# Design review: a minibinder against Sigma-70 region 2

The binder covers a mostly helical surface of Sigma-70 region 2 from Asanoa, where aromatic and aliphatic side chains lie among several arginines. All structures and binding effects here are computational predictions, with no experimental measurement behind them.

Target sequence: MTRTLIHADPARTVMHGNRLHALVTRIAARDRAAFRTLYAFQAMRVWRDAIRLVPPLDARAVTRSTFVEIWHLAGHHLGHEVCETCAWITSVTARHVEARIRAADGEPAREDGHDQHTYCELVTLLGTGRATVRTAPGTFSRVGDLAA

Starting binder, 74 residues: MNDSKIFKLLLKIAKAYAKALDKGEKISAEEAFKKLGFSEKEKKVVSEIIDEFFDSGMTDEQKKLFLDFVLEIE

This is the structural model for those sequences.
Amino acid sequence: MTRTLIHADPARTVMHGNRLHALVTRIAARDRAAFRTLYAFQAMRVWRDAIRLVPPLDARAVTRSTFVEIWHLAGHHLGHEVCETCAWITSVTARHVEARIRAADGEPAREDGHDQHTYCELVTLLGTGRATVRTAPGTFSRVGDLAA
Amino acid sequence: MNDSKIFKLLLKIAKAYAKALDKGEKISAEEAFKKLGFSEKEKKVVSEIIDEFFDSGMTDEQKKLFLDFVLEIE
Repeated sequence: MTRTLIHADPARTVMHGNRLHALVTRIAARDRAAFRTLYAFQAMRVWRDAIRLVPPLDARAVTRSTFVEIWHLAGHHLGHEVCETCAWITSVTARHVEARIRAADGEPAREDGHDQHTYCELVTLLGTGRATVRTAPGTFSRVGDLAA
Repeated sequence: MNDSKIFKLLLKIAKAYAKALDKGEKISAEEAFKKLGFSEKEKKVVSEIIDEFFDSGMTDEQKKLFLDFVLEIE
């Protein structure tokens, strides 16, 4: 399969990588503003990598799961992984893509509850005023009352 | 300070581009900047993301689905 590739400007690539690493460092300290900025810079690329390989509903799930993982594991990446931040985000995306492809091998039915939970978590992390009001639809209060 | 503004600026551009795609129109990054009245500082901050989006290799359908995804959060 042949794709059109645009060569990155080396200076732009280095500056972009430094920016991503600084953002992930702040995310590890639970800075939601840094998370929103990382999302703004990276969401299209994560989407592009997913939509090339899986159907649109799965690409949405992959994109949500990728950013939720980045939020939770930023500190682990910084302390334990040697790969650059851009490569790490690519690898997280690829793992979620692979999981969706493997799930399609069996019965096509999927639990909506996991995808809804990931959606609600991402919306909360992005901190829009409306996002804090939107909870998972359905039986939220019965199950979500797990006293977390 | 700029972190919150960057996200909001990108949502503004996403809305404009999604409207153009719904009409079957194509706009460039430069047209989006002019339409929304971005300052030079604002353009510099977001231009890398916008240029990459336009040069992403995605089809118009795939771009539209991405914009729908992003805009559901706003």

The binder initially meets the target through helices 1, 3 and 4 and the loop between the last two. Each step mutates the template, meaning the best design so far, and is compared with it.

## Step 1: D3F+E52D+E72Q+I73M

Against the target, D3F+E52D+E72Q+I73M is predicted to make for a worse binder. In helix 1, Phe3 gives up the aspartate's salt bridge to target Arg26 and hydrogen bonding to Thr37. Binder positions 52 and 72 also lose their salt bridges, while Met73 adds packing on target Tyr119 but loses a backbone hydrogen bond to Thr128. The lost charge pairing may outweigh that packing.

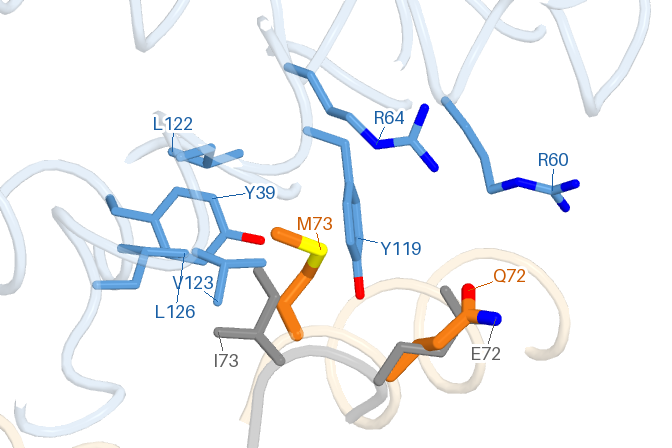
I73M and E72Q near target Arg60, Tyr119 and Val123, with old side chains gray, new ones orange and target residues blue. Dashes in these pictures mark polar contacts in a single prediction; only those that persist from model to model count as bonds in the text.

## Step 2: F53M

Adding F53M to the binder is expected to leave binding about the same. In helix 3, the flexible methionine packs on target Met44, which the phenylalanine only grazes. The extra contact brings no evident benefit, and Phe53 stays.

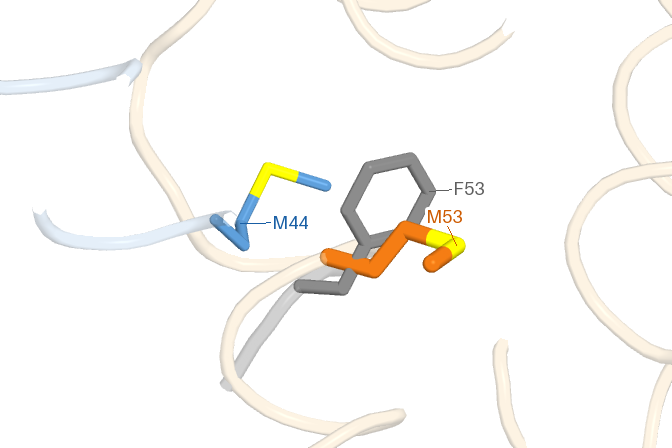
F53M beside target Met44.

## Step 3: L10F

The L10F variant, modelled in complex with the target, is seemingly a stronger binder. Leu10 in helix 1 rests on target Ala40; phenylalanine keeps that contact and reaches Tyr39. Nearby, binder Ile6 gains target Thr37, though binder Glu52 leaves target Met44. The larger ring probably fills the space over the small alanine better. L10F enters the template.

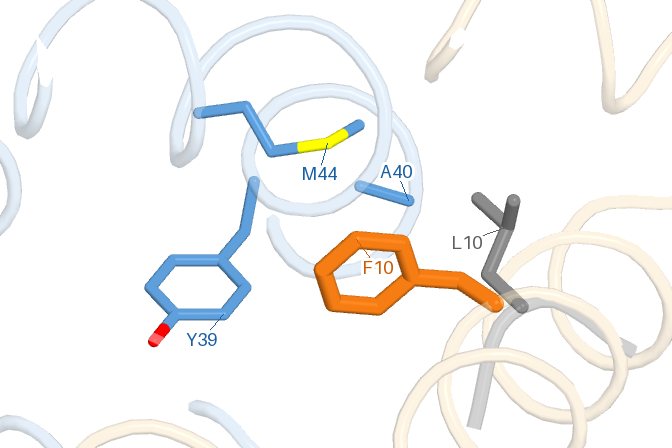
L10F with target Tyr39, Ala40 and Met44.

## Step 4: E48K+I49F+D68W+E72I

E48K+I49F+D68W+E72I makes for a far worse binder in the prediction, with no reliably placed complex. In the template, Glu48 and Glu72 pair with target Arg19 and Arg60, and Ile49 packs on target Ala40 and Phe41. Reversing one charge, removing the other and adding bulk could each hurt, but their effects cannot be separated.

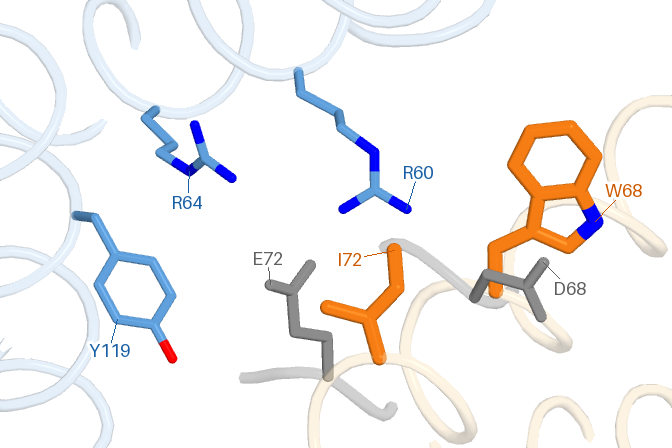
E72I and D68W laid onto the earlier design's pose, near target Arg60, Arg64 and Tyr119.

## Step 5: L11F+E52D

Adding L11F+E52D should tighten predicted binding. The shorter Asp52 in helix 3 keeps the salt bridge to target Arg45 and restores packing on Met44, while binder Phe7 loses target Tyr39. Binder position 11 makes no lasting target contact before or after. E52D also appears in the unsuccessful step 1, so it cannot take the credit alone. Both mutations carry forward.

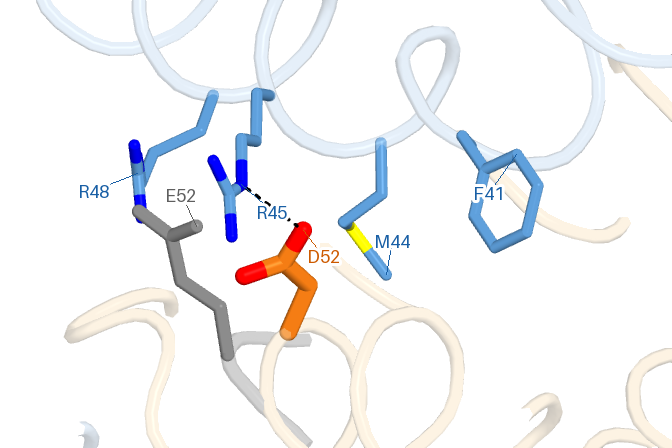
E52D among target Met44, Arg45 and Arg48.

## Step 6: V45W+S56Y+Q62D+E72M

Modelled with the target, V45W+S56Y+Q62D+E72M appears to bind more weakly. Binder Met72 cannot form the glutamate's salt bridge to target Arg60, Trp45 only skims target Phe41 where valine packs, and Tyr56 loses a backbone hydrogen bond to target Arg52. Binder Asp62 preserves the glutamine's contacts. A new bridge from binder Asp55 to target Arg48 apparently fails to compensate.

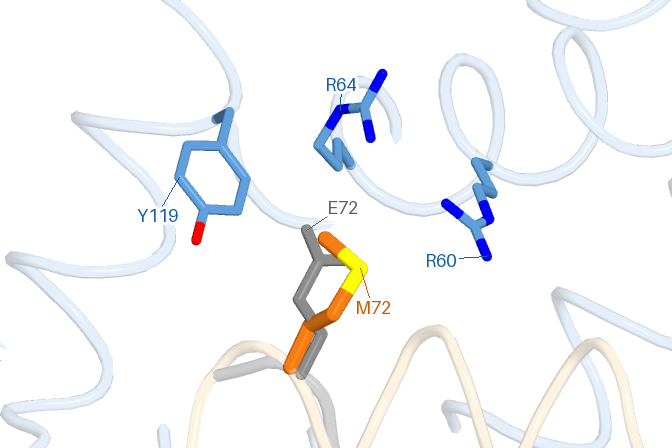
E72M near target Arg60, Arg64 and Tyr119.

## Step 7: D3E+K44R+L65N+E74K

Against the target, D3E+K44R+L65N+E74K yields a worse predicted binder. Binder Glu3 still pairs with target Arg26 but loses the Thr37 hydrogen bond and Ala33 packing, suggesting that length matters alongside charge. Binder Asn65 puts a polar amide against target Trp47 and Pro56, a surface that probably suits leucine better. Binder positions 44 and 74 remain peripheral.

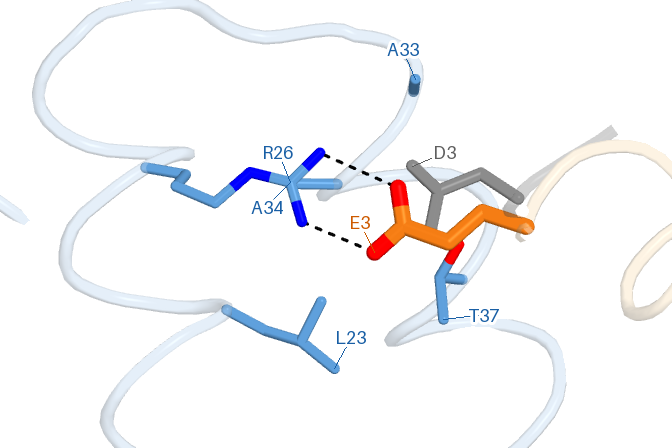
D3E with target Arg26, Ala33 and Thr37.

## Step 8: D3N+F10L+E40S+Q62F

Adding D3N+F10L+E40S+Q62F is expected to weaken binding greatly, and the binder finds no dependable placement. Its Asn3 lacks the charge that pairs with target Arg26, and Leu10 undoes step 3. Phe62 puts a bulky ring where the template's glutamine meets target Trp47 and Ile51. Binder Glu40 has no regular contact to lose. The other three are all plausible causes.

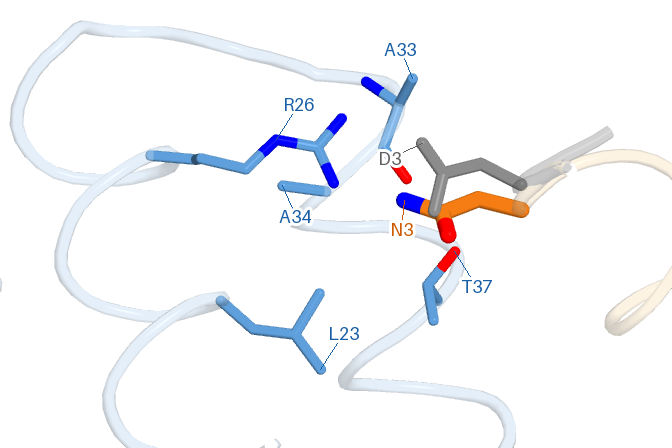
D3N laid onto the earlier design's pose, near target Arg26, Ala33 and Thr37.

## Step 9: D3M+F10Y+F66M+E74K

The modelled D3M+F10Y+F66M+E74K variant is seemingly a far weaker binder. Binder Met3 spreads onto target Leu23 and Ala34 but forfeits the Arg26 salt bridge. Binder Tyr10 adds target Met44, Met66 loses target Ala43, and Lys74 stays marginal. The backbone hydrogen bond between binder Gln62 and target Trp47 also disappears. Broader packing by helix 1 evidently does not rescue this combination.

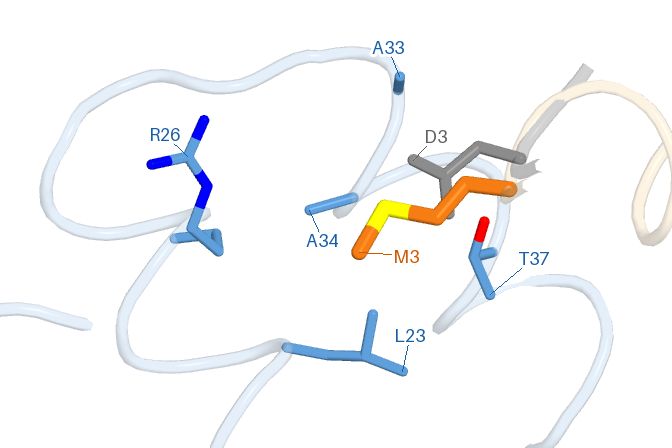
D3M with target Leu23, Arg26, Ala34 and Thr37.

## Step 10: I73F

I73F makes for an essentially unchanged binder in the prediction. At the end of helix 4, the ring keeps target Tyr119 and Val123 and adds Leu122 and Leu126, but the backbone hydrogen bond to Thr128 goes. Gain and loss may cancel, and Ile73 stays.

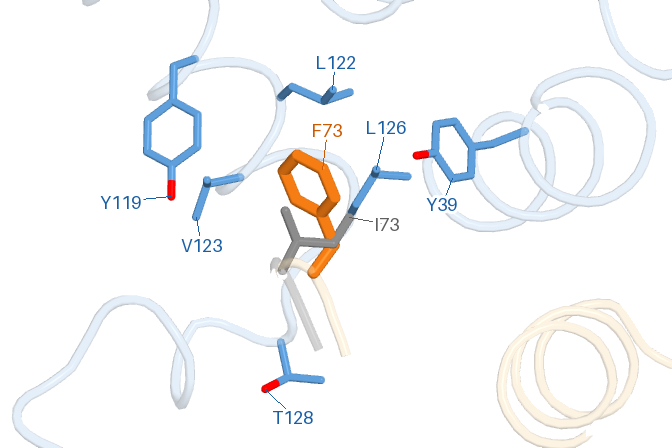
I73F among target Tyr119, Leu122, Val123 and Leu126.

## Step 11: K5L+D55N+F69L+E74Q

Adding K5L+D55N+F69L+E74Q is expected to make binding tighter. Leu69 in helix 4 covers the same target residues as phenylalanine: Trp47, Arg60, Thr63 and Arg64. A ring therefore seems unnecessary there. Binder Asn55 picks up target Ile6, and binder Glu72 gains a backbone hydrogen bond with target Tyr119 as binder Ile73 leaves that residue. The binder's Leu5 and Gln74 contribute little contact. No mutation is isolated, and all four join the template.

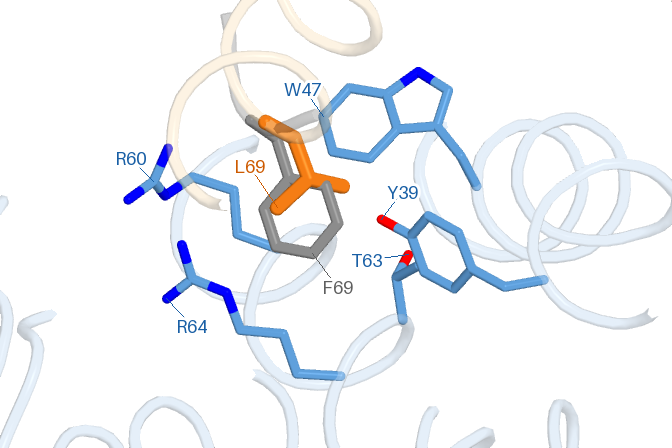
F69L with target Trp47, Arg60, Thr63 and Arg64.

## Step 12: Q62R+F66L

The Q62R+F66L variant looks far weaker when modelled, with no trustworthy complex. Both helix 4 positions meet target Trp47 in the template, where Phe66 also covers target Ala43 and Met44. Leucine may underfill that site, and binder Arg62 brings positive charge near target Arg48; either could contribute.

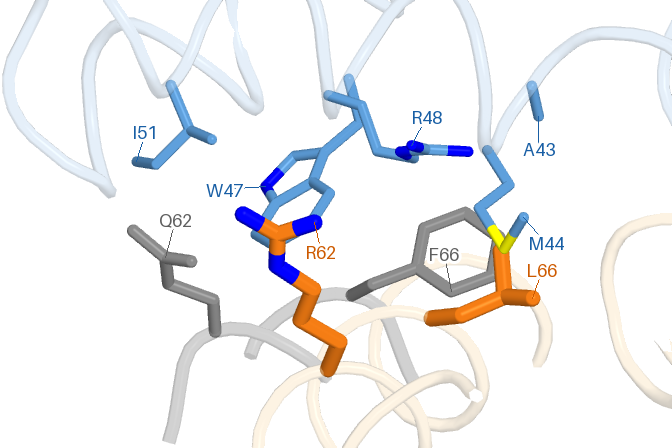
F66L and Q62R near target Ala43, Met44, Trp47 and Ile51.

## Step 13: I73T+Q74W

Against the target, I73T+Q74W is predicted to give a worse binder. Binder Thr73 retains target Val123 and Thr128 and gains Leu126, but loses Tyr39 and the backbone hydrogen bond with Gly129. The terminal Trp74 now packs on target Thr128, apparently too little to offset a smaller, more polar neighbor.

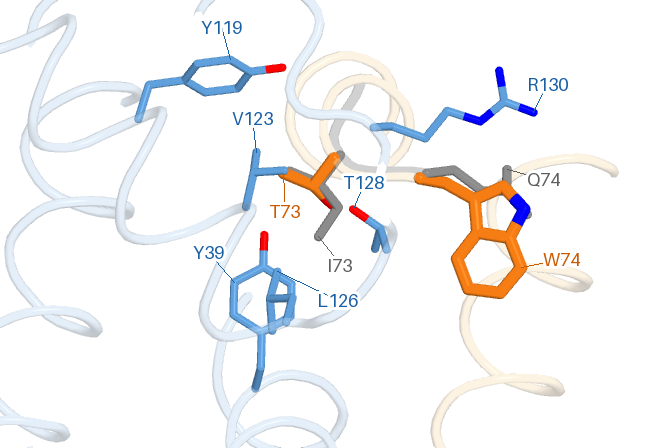
I73T and Q74W near target Tyr39, Val123, Leu126 and Thr128.

## Step 14: F7Y+D52N+F66Y+E72K

Adding F7Y+D52N+F66Y+E72K should weaken predicted binding. Both binder tyrosines keep the old contacts: Tyr7 adds target Leu126, and Tyr66 adds a hydrogen bond to the backbone of target Met44. Binder Asn52 loosens from that methionine. The likeliest cost is Lys72, which replaces salt bridges to target Arg60 and Arg64 with a like charge and loses packing on Phe140.

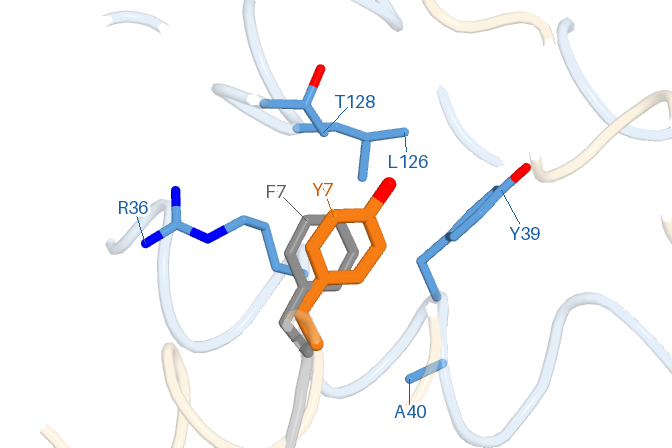
F7Y near target Arg36, Leu126 and Thr128.

## Step 15: D52G+N55P+M58Q+I73V

In the modelled complex, D52G+N55P+M58Q+I73V seems a weaker binder. Gln58 in the binder's loop only brushes target Met44, Trp47 and Arg48, where methionine packs. Binder Val73 loses target Tyr39 and its backbone hydrogen bonds. Binder Gly52 slips from target Met44, and Pro55 trades target Ile6 for Arg48. Glycine and proline may also destabilize helix 3.

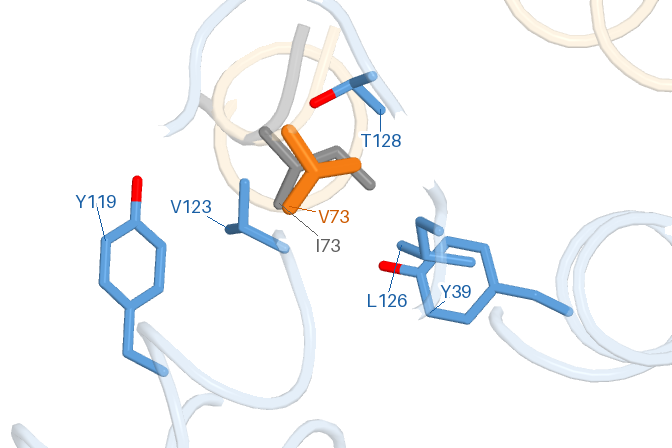
I73V near target Tyr39, Val123, Leu126 and Thr128.

## Step 16: M58D

M58D makes for a far worse predicted binder. The aspartate forms a salt bridge with target Arg48 but abandons packing on Met44 and Trp47, and binder Gln62 loses its hold on target Trp47 and Ile51. Together with the glutamine in step 15, this suggests that the loop needs a long nonpolar side chain more than a charge partner.

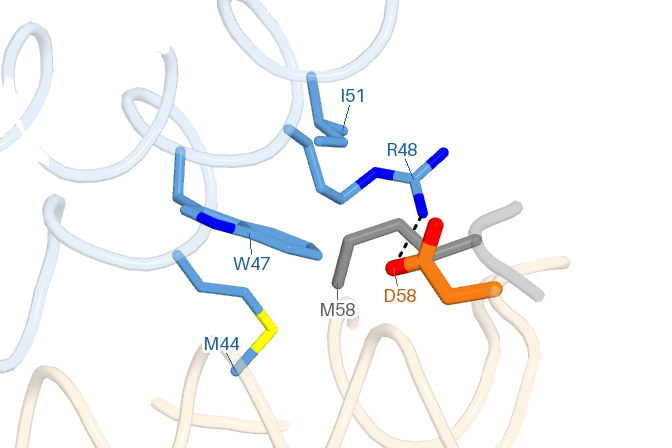
M58D with target Met44, Trp47, Arg48 and Ile51.

## Step 17: F66M

Adding F66M is expected to make binding weaker. Binder Met66 keeps target Met44 and Trp47 but misses Ala43, as in step 9. The broad ring probably fills this site better than a slender chain. The drop suggests that F66M accounts for part of that earlier loss.

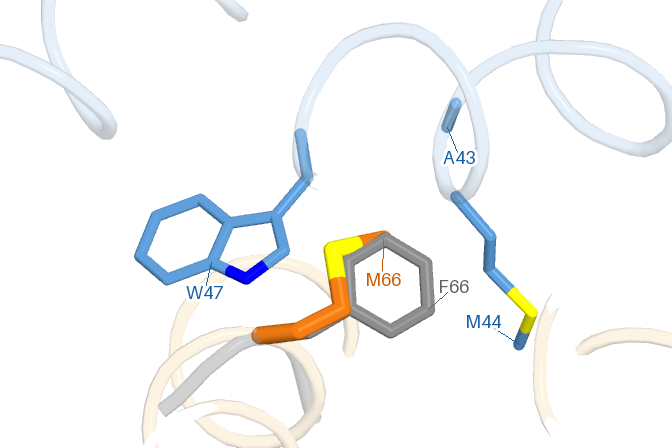
F66M with target Ala43, Met44 and Trp47.

## Step 18: F66V+I73N

The F66V+I73N variant, modelled with the target, appears far weaker. Binder Val66 reaches only target Trp47, and binder Met58 loses target Met44 and Trp47. Binder Asn73 hydrogen-bonds to target Tyr39 but no longer packs on it or Val123. Shrinking nonpolar coverage at both sites is the likely explanation.

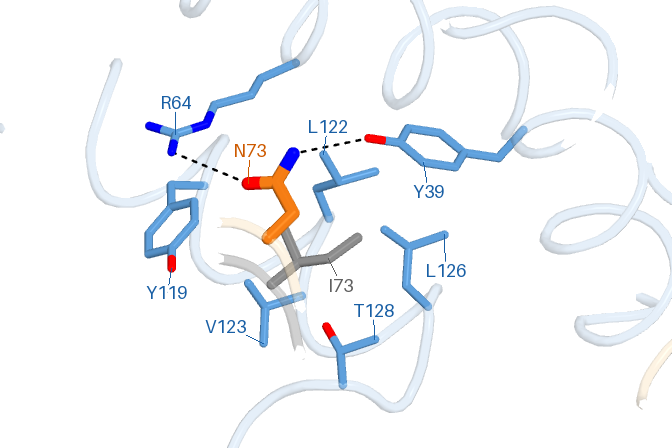
I73N near target Tyr39, Val123 and Thr128.

## Step 19: I6M+F7Q+V45M+D52E

Against the target, I6M+F7Q+V45M+D52E leaves predicted binding about the same. Binder Met6 keeps target Phe41 and swaps Thr37 for Ala40, while Gln7 keeps target Arg36 but loses Thr128. Binder Glu52 trades packing on target Met44 for a salt bridge to Arg45, and Met45 remains marginal. These positions seem tolerant, though effects could cancel. The template stands.

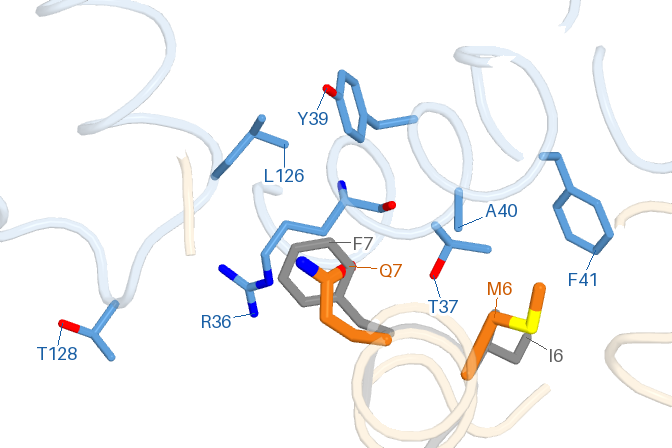
F7Q and I6M near target Arg36, Thr37, Ala40 and Phe41.

## The resulting design

The best design comes from step 11 and carries K5L+L10F+L11F+E52D+D55N+F69L+E74Q. It is predicted to bind far better than the start, with a confidently modelled interface.

Final sequence: MNDSLIFKLFFKIAKAYAKALDKGEKISAEEAFKKLGFSEKEKKVVSEIIDDFFNSGMTDEQKKLFLDLVLEIQ

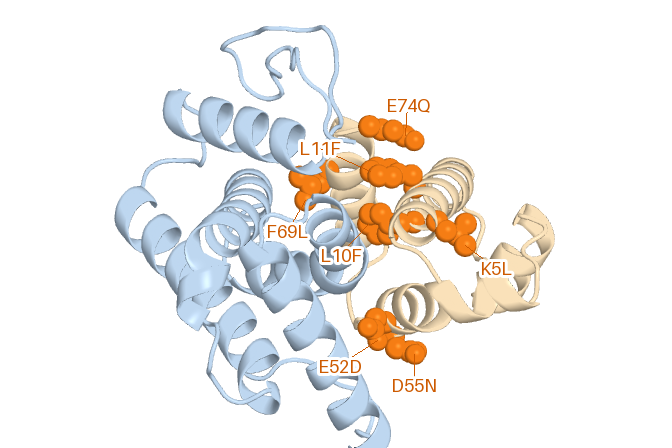
The final complex, with the target pale blue, the binder pale orange and side chains that differ from the start as orange spheres.

## What this target wants

The predictions favor nonpolar coverage of target Ala43, Met44 and Trp47, supplied by binder Met58 and Phe66. Single mutations support both residues, and also Phe10 over leucine against target Tyr39 and Ala40. Binder Gln62, Leu65 and Leu69 complete the packing around target Trp47, while Ile49 covers target Ala40 and Phe41. Binder position 73 seems to need a sizeable hydrophobic residue near target Val123, with isoleucine and phenylalanine comparable.

Around that packing, the predictions favor acids facing the target's arginines: binder Asp3 with Arg26, Glu48 with Arg19, and Glu72 with Arg60 and Arg64. Every variant replacing one fares worse, although each includes other mutations.

The changes to avoid are polar residues at binder position 58, smaller side chains at 66, and probably small or polar ones at 73 and the loss of those acids. An added contact, even a salt bridge, is no assurance of tighter predicted binding when it displaces existing packing.